User: What is the target, and where does the binder sit on it?

Target sequence: MFNVVTIPKFTRTVKVQVPDGDSHVEQSFKANFQVLSDDKSEGLNWSDIDGIKAFLREAMISADELVDEKNEPVAFSDEIREGLLSLPYVRVALLKTYTLAQVQESVGN

Starting binder: QEDFFEELFESGDKEQAIEFLLELLEALKKLLDKYKNKGDEDFSKIFKRFFAMYRKMFNEFAKYLTEEEEKEIRDFFYELLKKQ

Reply: The target is a phage tail assembly chaperone from Paracoccaceae, or possibly one domain of it. Its site combines a loop carrying W46 and S47 with a helical surface from P88 to V107, flanked by Q17, H24, D38 and E42. The binder is an 84-residue, three-helix miniprotein. Every structure here is modelled, and every outcome is a prediction drawn from it, not a measurement.

User: Each round alters the current lead, initially the starting binder. Might the E19Q variant be expected to bind more poorly?

Reply: No; binding should be similar. E19, in helix 2, forms a salt bridge with target K96, while Q19 makes no lasting contact. The bridge seems dispensable, perhaps because binder E23 also pairs with that lysine. The substitution is not kept.

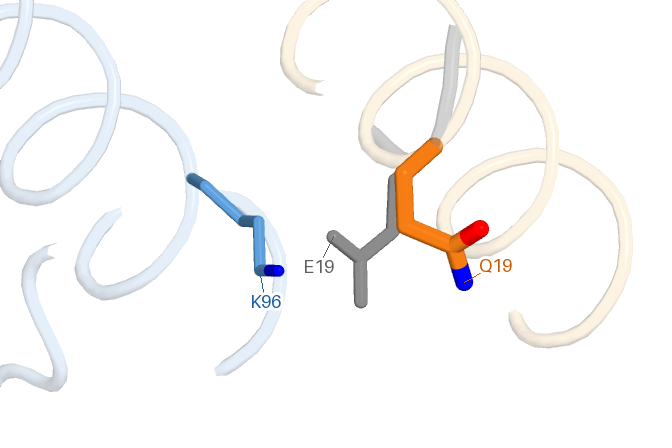
E19Q beside target K96, with the old side chain gray, the new one orange and the target blue. In every panel, a dashed line is a polar contact in that particular model; the description keeps to bonds found in a majority of the models.

User: How do E2K, F5W and K56F together change binding?

Reply: They erode predicted binding. Position 2 loses its backbone hydrogen bond to target I49, and W5 only grazes target W46. F56 trades a hydrogen bond to target E42 for packing against target W46, while binder F4 loses its hold on that tryptophan. The new packing apparently cannot compensate, and the current lead stays.

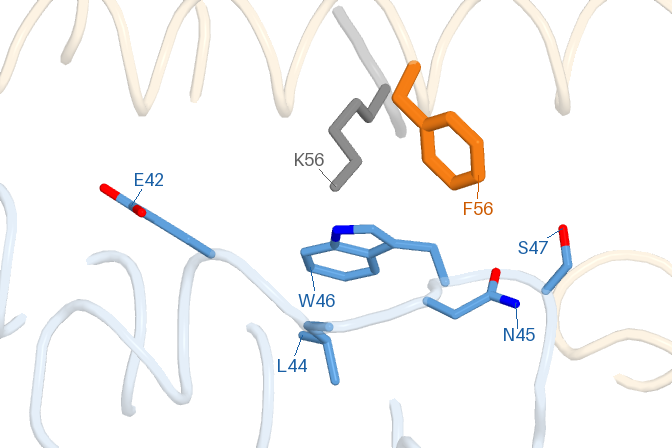
K56F near target E42, W46 and S47.

User: Does combining F4M, E23N and L24I sacrifice binding strength?

Reply: Yes, predicted strength falls, and the binder has no reliable placement. F4 had nestled among target W46, I52, R91, V92 and L95, and E23 had paired with target K96; L24 was peripheral. Losing the ring or the charge could matter, but neither is isolated.

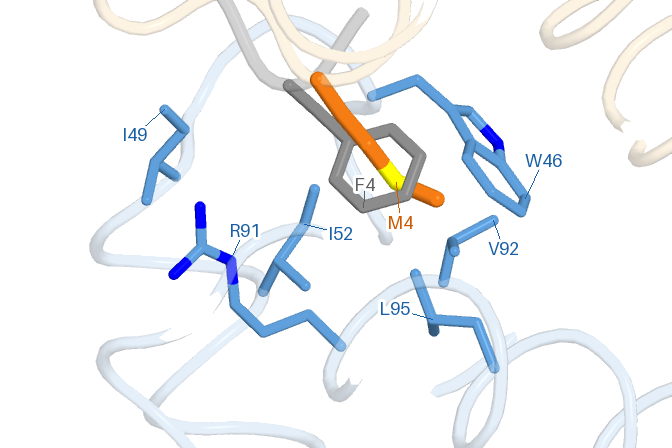
F4M among target W46, I52, R91, V92 and L95.

User: Might M57E be expected to bind more poorly?

Reply: Yes, far poorer binding is expected. M57, in helix 3, rests against target W46. The variant's position is uncertain, but replacing a greasy side chain with a carboxylate that is costly to bury is a plausible cause.

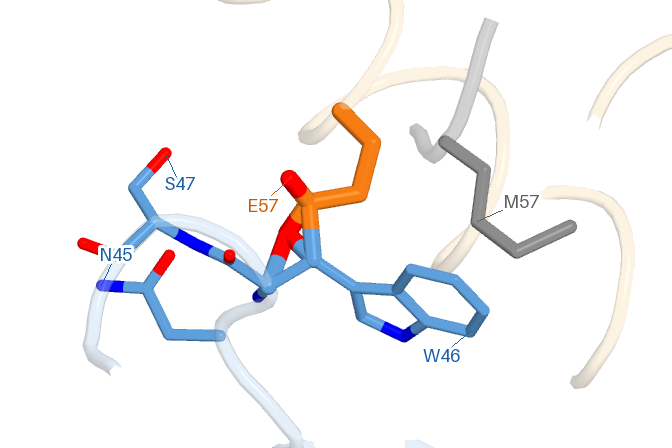
M57E beside target N45, W46 and S47.

User: Briefly, what do E2Y, F5Y and L24K do to binding?

Reply: They sharply erode predicted binding. Previously, E2 bonded to the backbone of target I49, F5 lay against target W46, and L24 brushed target L100. With no dependable model of the new complex, the blame cannot be divided.

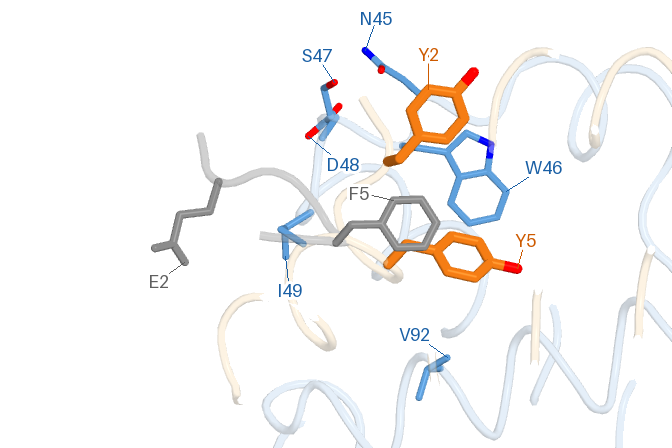
E2Y and F5Y, overlaid on the earlier pose, near target W46 and I49.

User: Do D3E, F4Y and L8Y cost binding strength?

Reply: Yes, a large loss is predicted, with no settled binding arrangement. D3 had touched target S47, and L8 had sat against target P88 and V92. Tyrosines at 4 and 8 may bring too much bulk and polarity to this largely nonpolar patch.

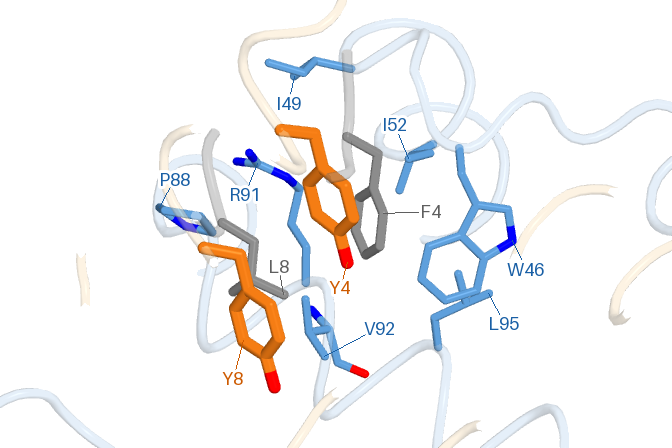
F4Y and L8Y among target W46, P88, V92 and L95.

User: Might E7R, E23K and R49M weaken binding?

Reply: Yes, much weaker binding is expected. The original residues form salt bridges with target R91, K96 and D38, respectively. No trustworthy structure emerges, but two charge reversals facing basic residues and the removal of another pairing probably spoil the electrostatic match.

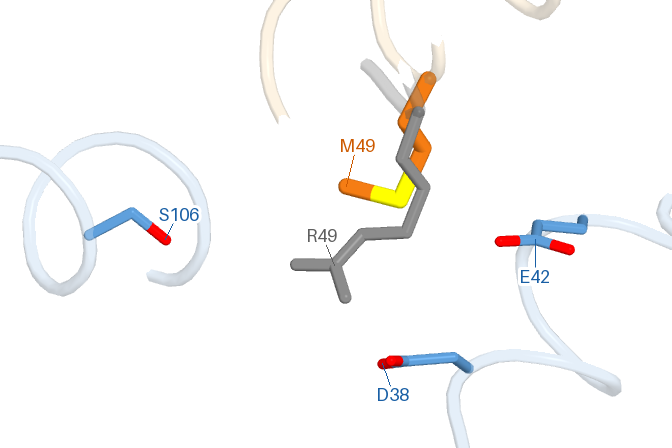
R49M, overlaid on the earlier pose, near target D38, E42 and S106.

User: Explain how E7A, L8A and L31R change binding.

Reply: They severely erode computed binding and leave the docking uncertain. The alanines shorten side chains that covered target P88, while arginine puts a charge where L31 met target V103, S106 and V107. Either effect could hurt. The starting binder remains the current lead.

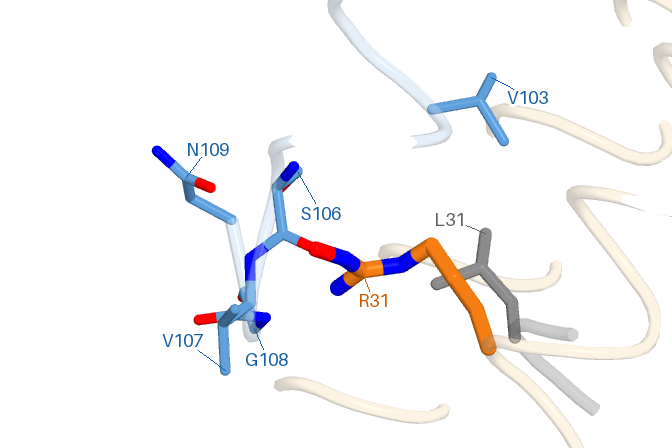
L31R near target V103, S106 and V107.

User: Does F50Y sacrifice binding strength?

Reply: No, predicted strength improves. This helix 3 ring keeps target V103 and shifts from target Q102 to T99, while binder M53 gains contact with target W46. Tyrosine may suit this partly polar surface, though no new hydrogen bond appears. The variant becomes the current lead.

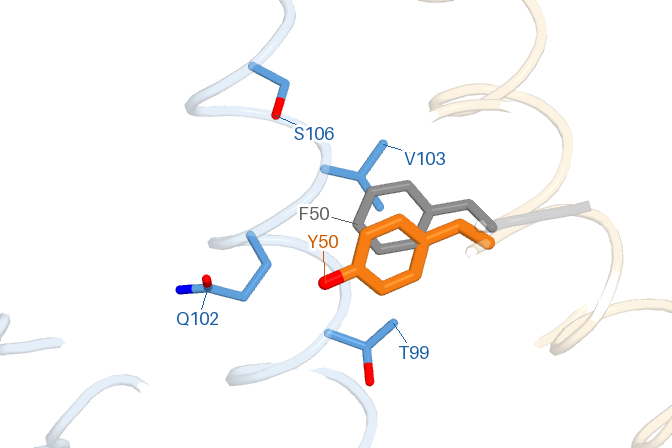
F50Y beside target T99, Q102 and V103.

User: Might adding A17P give poorer binding?

Reply: No; it should bind better. A17 only skims target V92, and P17 has no persistent contact. Elsewhere, binder L8 gains packing with target Y89, and binder D13 with target H24, although K56 loses its bond to target E42. Proline, often tolerated near a helix's start, may subtly reposition helix 2. A17P is carried forward.

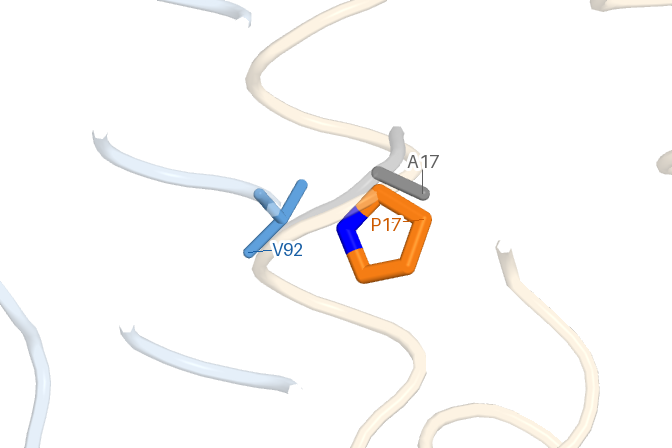
A17P near target V92.

User: How do E2G, Q16E and K56R affect binding?

Reply: They greatly erode modelled binding. G2 loses the backbone bond to target I49, E16 leaves target Q17 for a salt bridge with target K96, and binder Y50 slips off target T99. R56 bonds to the backbone of target E42, but the new polar links seem a poor exchange. None is kept.

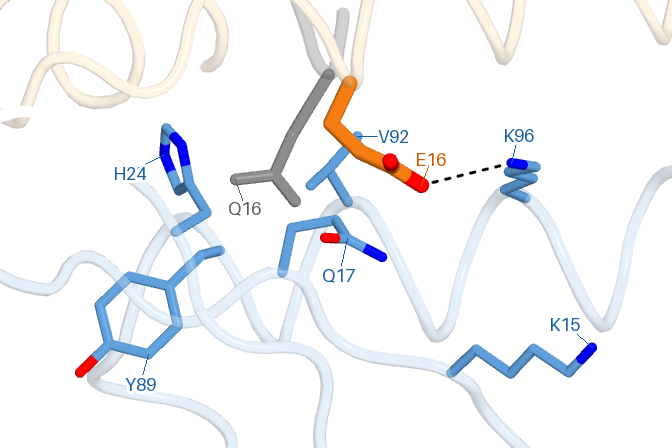
Q16E near target Q17, V92 and K96.

User: Do E7T, S11N and K56R sacrifice strength?

Reply: Yes, predicted strength drops steeply. T7 still meets target P88, while positions 11 and 56 make little or no contact before or after. However, binder E2 and F4 lose their backbone bonds to target I49 and W46, suggesting a dislodged N-terminal loop. The current lead stands.

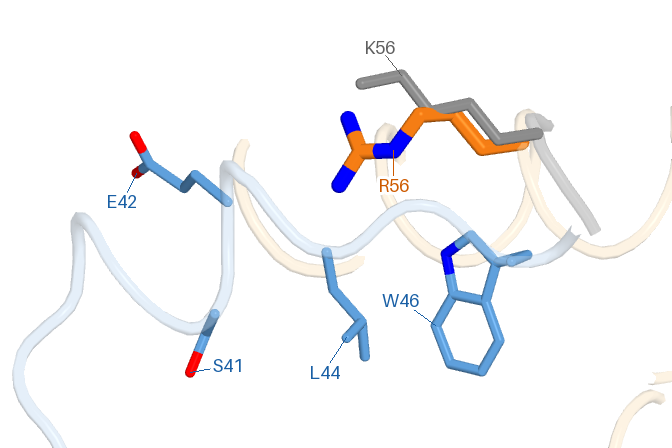
K56R near target S41, E42, L44 and W46.

User: Might Q1N, E19N and K34S be expected to impair binding?

Reply: No; binding should improve. N1 loosens contact with target D48, and N19 gives up the bridge to target K96. S34 keeps lysine's hydrogen bond to the backbone of target V107 without its packing, and binder F43 now reaches target S106 and V107. The smaller serine may make room, but no substitution can be credited alone. All three join the current lead.

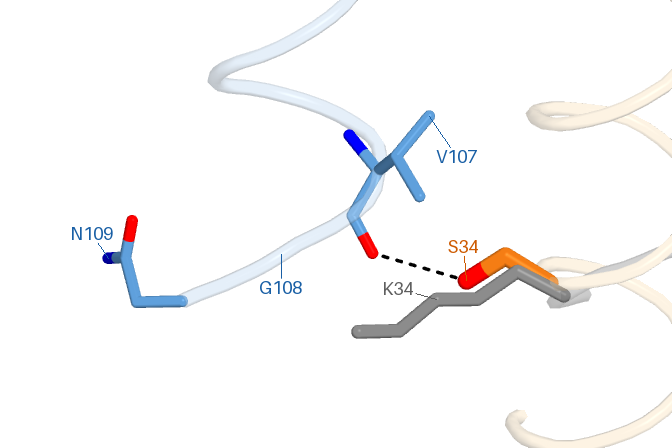
K34S beside target V107, G108 and N109.

User: How does F5Y alone change binding?

Reply: It strongly erodes predicted binding. F5 lies against target W46 and V92. Y5 adds a hydrogen bond to the backbone of target W46, but binder F4 loses both its backbone bond and its packing there. The hydroxyl seems to disrupt its neighbour's grip, and F5 stays.

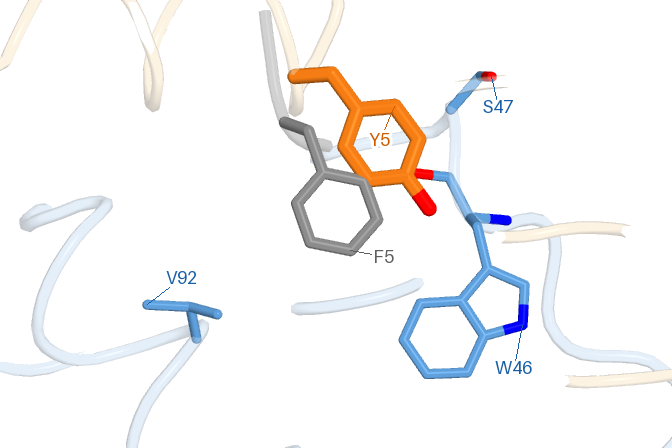
F5Y beside target W46, S47 and V92.

User: Do N1G, Q16E and F20W give up binding strength?

Reply: Yes, the expected loss is large. Position 1 remains marginal. W20 reaches further than F20, adding target W46 and V92 and a hydrogen bond to target T99, but binder F5 loses target V92. E16 again swaps its bond to target Q17 for a bridge to target K96. Crowding or that swap could be responsible. The set is dropped.

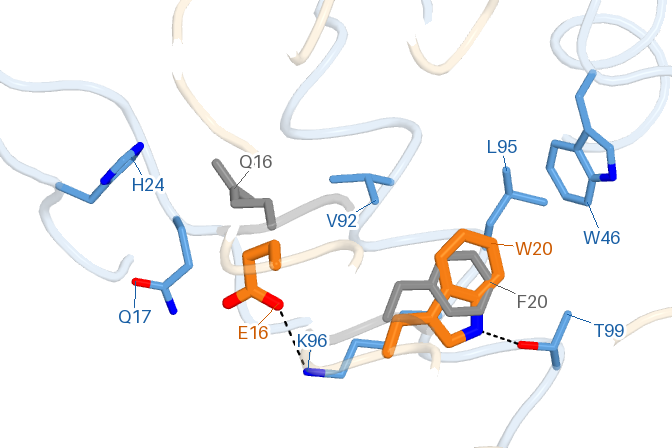
F20W and Q16E among target Q17, W46, K96 and T99.

User: Might E7T by itself bind more poorly?

Reply: Yes, far poorer binding is expected. Both side chains touch target P88, so the local contacts do not explain it. Further away, binder D3 loses its bond to target S47, and binder Y50 its contact with target T99. Threonine, a weaker helix former, may unsettle helix 1. E7 stays.

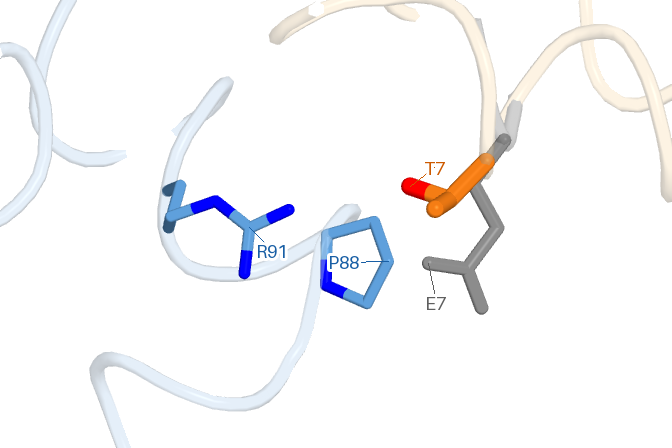
E7T near target P88 and R91.

User: Which design is best overall?

Reply: The one carrying Q1N, A17P, E19N, K34S and F50Y. It is predicted to bind far better than the start, with a confidently modelled interface.

Final binder: NEDFFEELFESGDKEQPINFLLELLEALKKLLDSYKNKGDEDFSKIFKRYFAMYRKMFNEFAKYLTEEEEKEIRDFFYELLKKQ

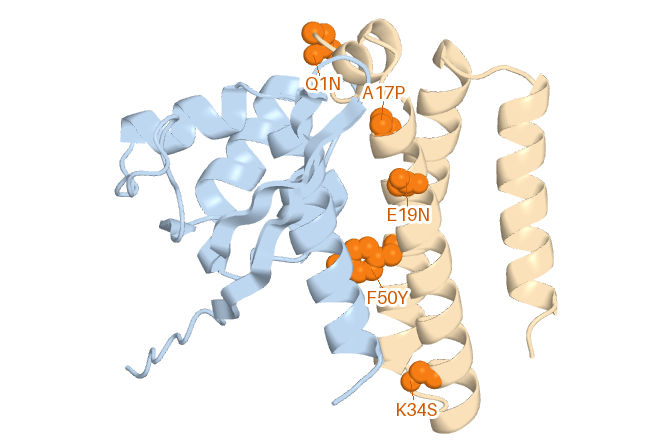
The final complex, with the target pale blue, the binder pale orange and the substituted side chains as orange spheres.

User: What does this target want from a binder?

Reply: The predictions favor nonpolar side chains around target W46 and the P88 to L95 patch, supplied by binder F4, F5, L8, F20, M53 and M57, with backbone bonds from binder positions 2 and 4 holding the loop. Further along, they favor binder Y50 against target T99 and V103, and the best design sets L31, F43 and a small polar S34 around target V107. Binder P17 appears to help indirectly.

Among polar contacts, that design keeps binder Q16 bonded to target Q17, acidic E23 facing target K96, and basic R49 facing target D38 and E42, whereas the charge at binder position 19 looks expendable. The predictions disfavor glutamate at 57, tyrosine at 5 and threonine at 7, each tested alone, and combinations containing Q16E or reversed salt bridges. An added contact seems worth little if it displaces those around target W46.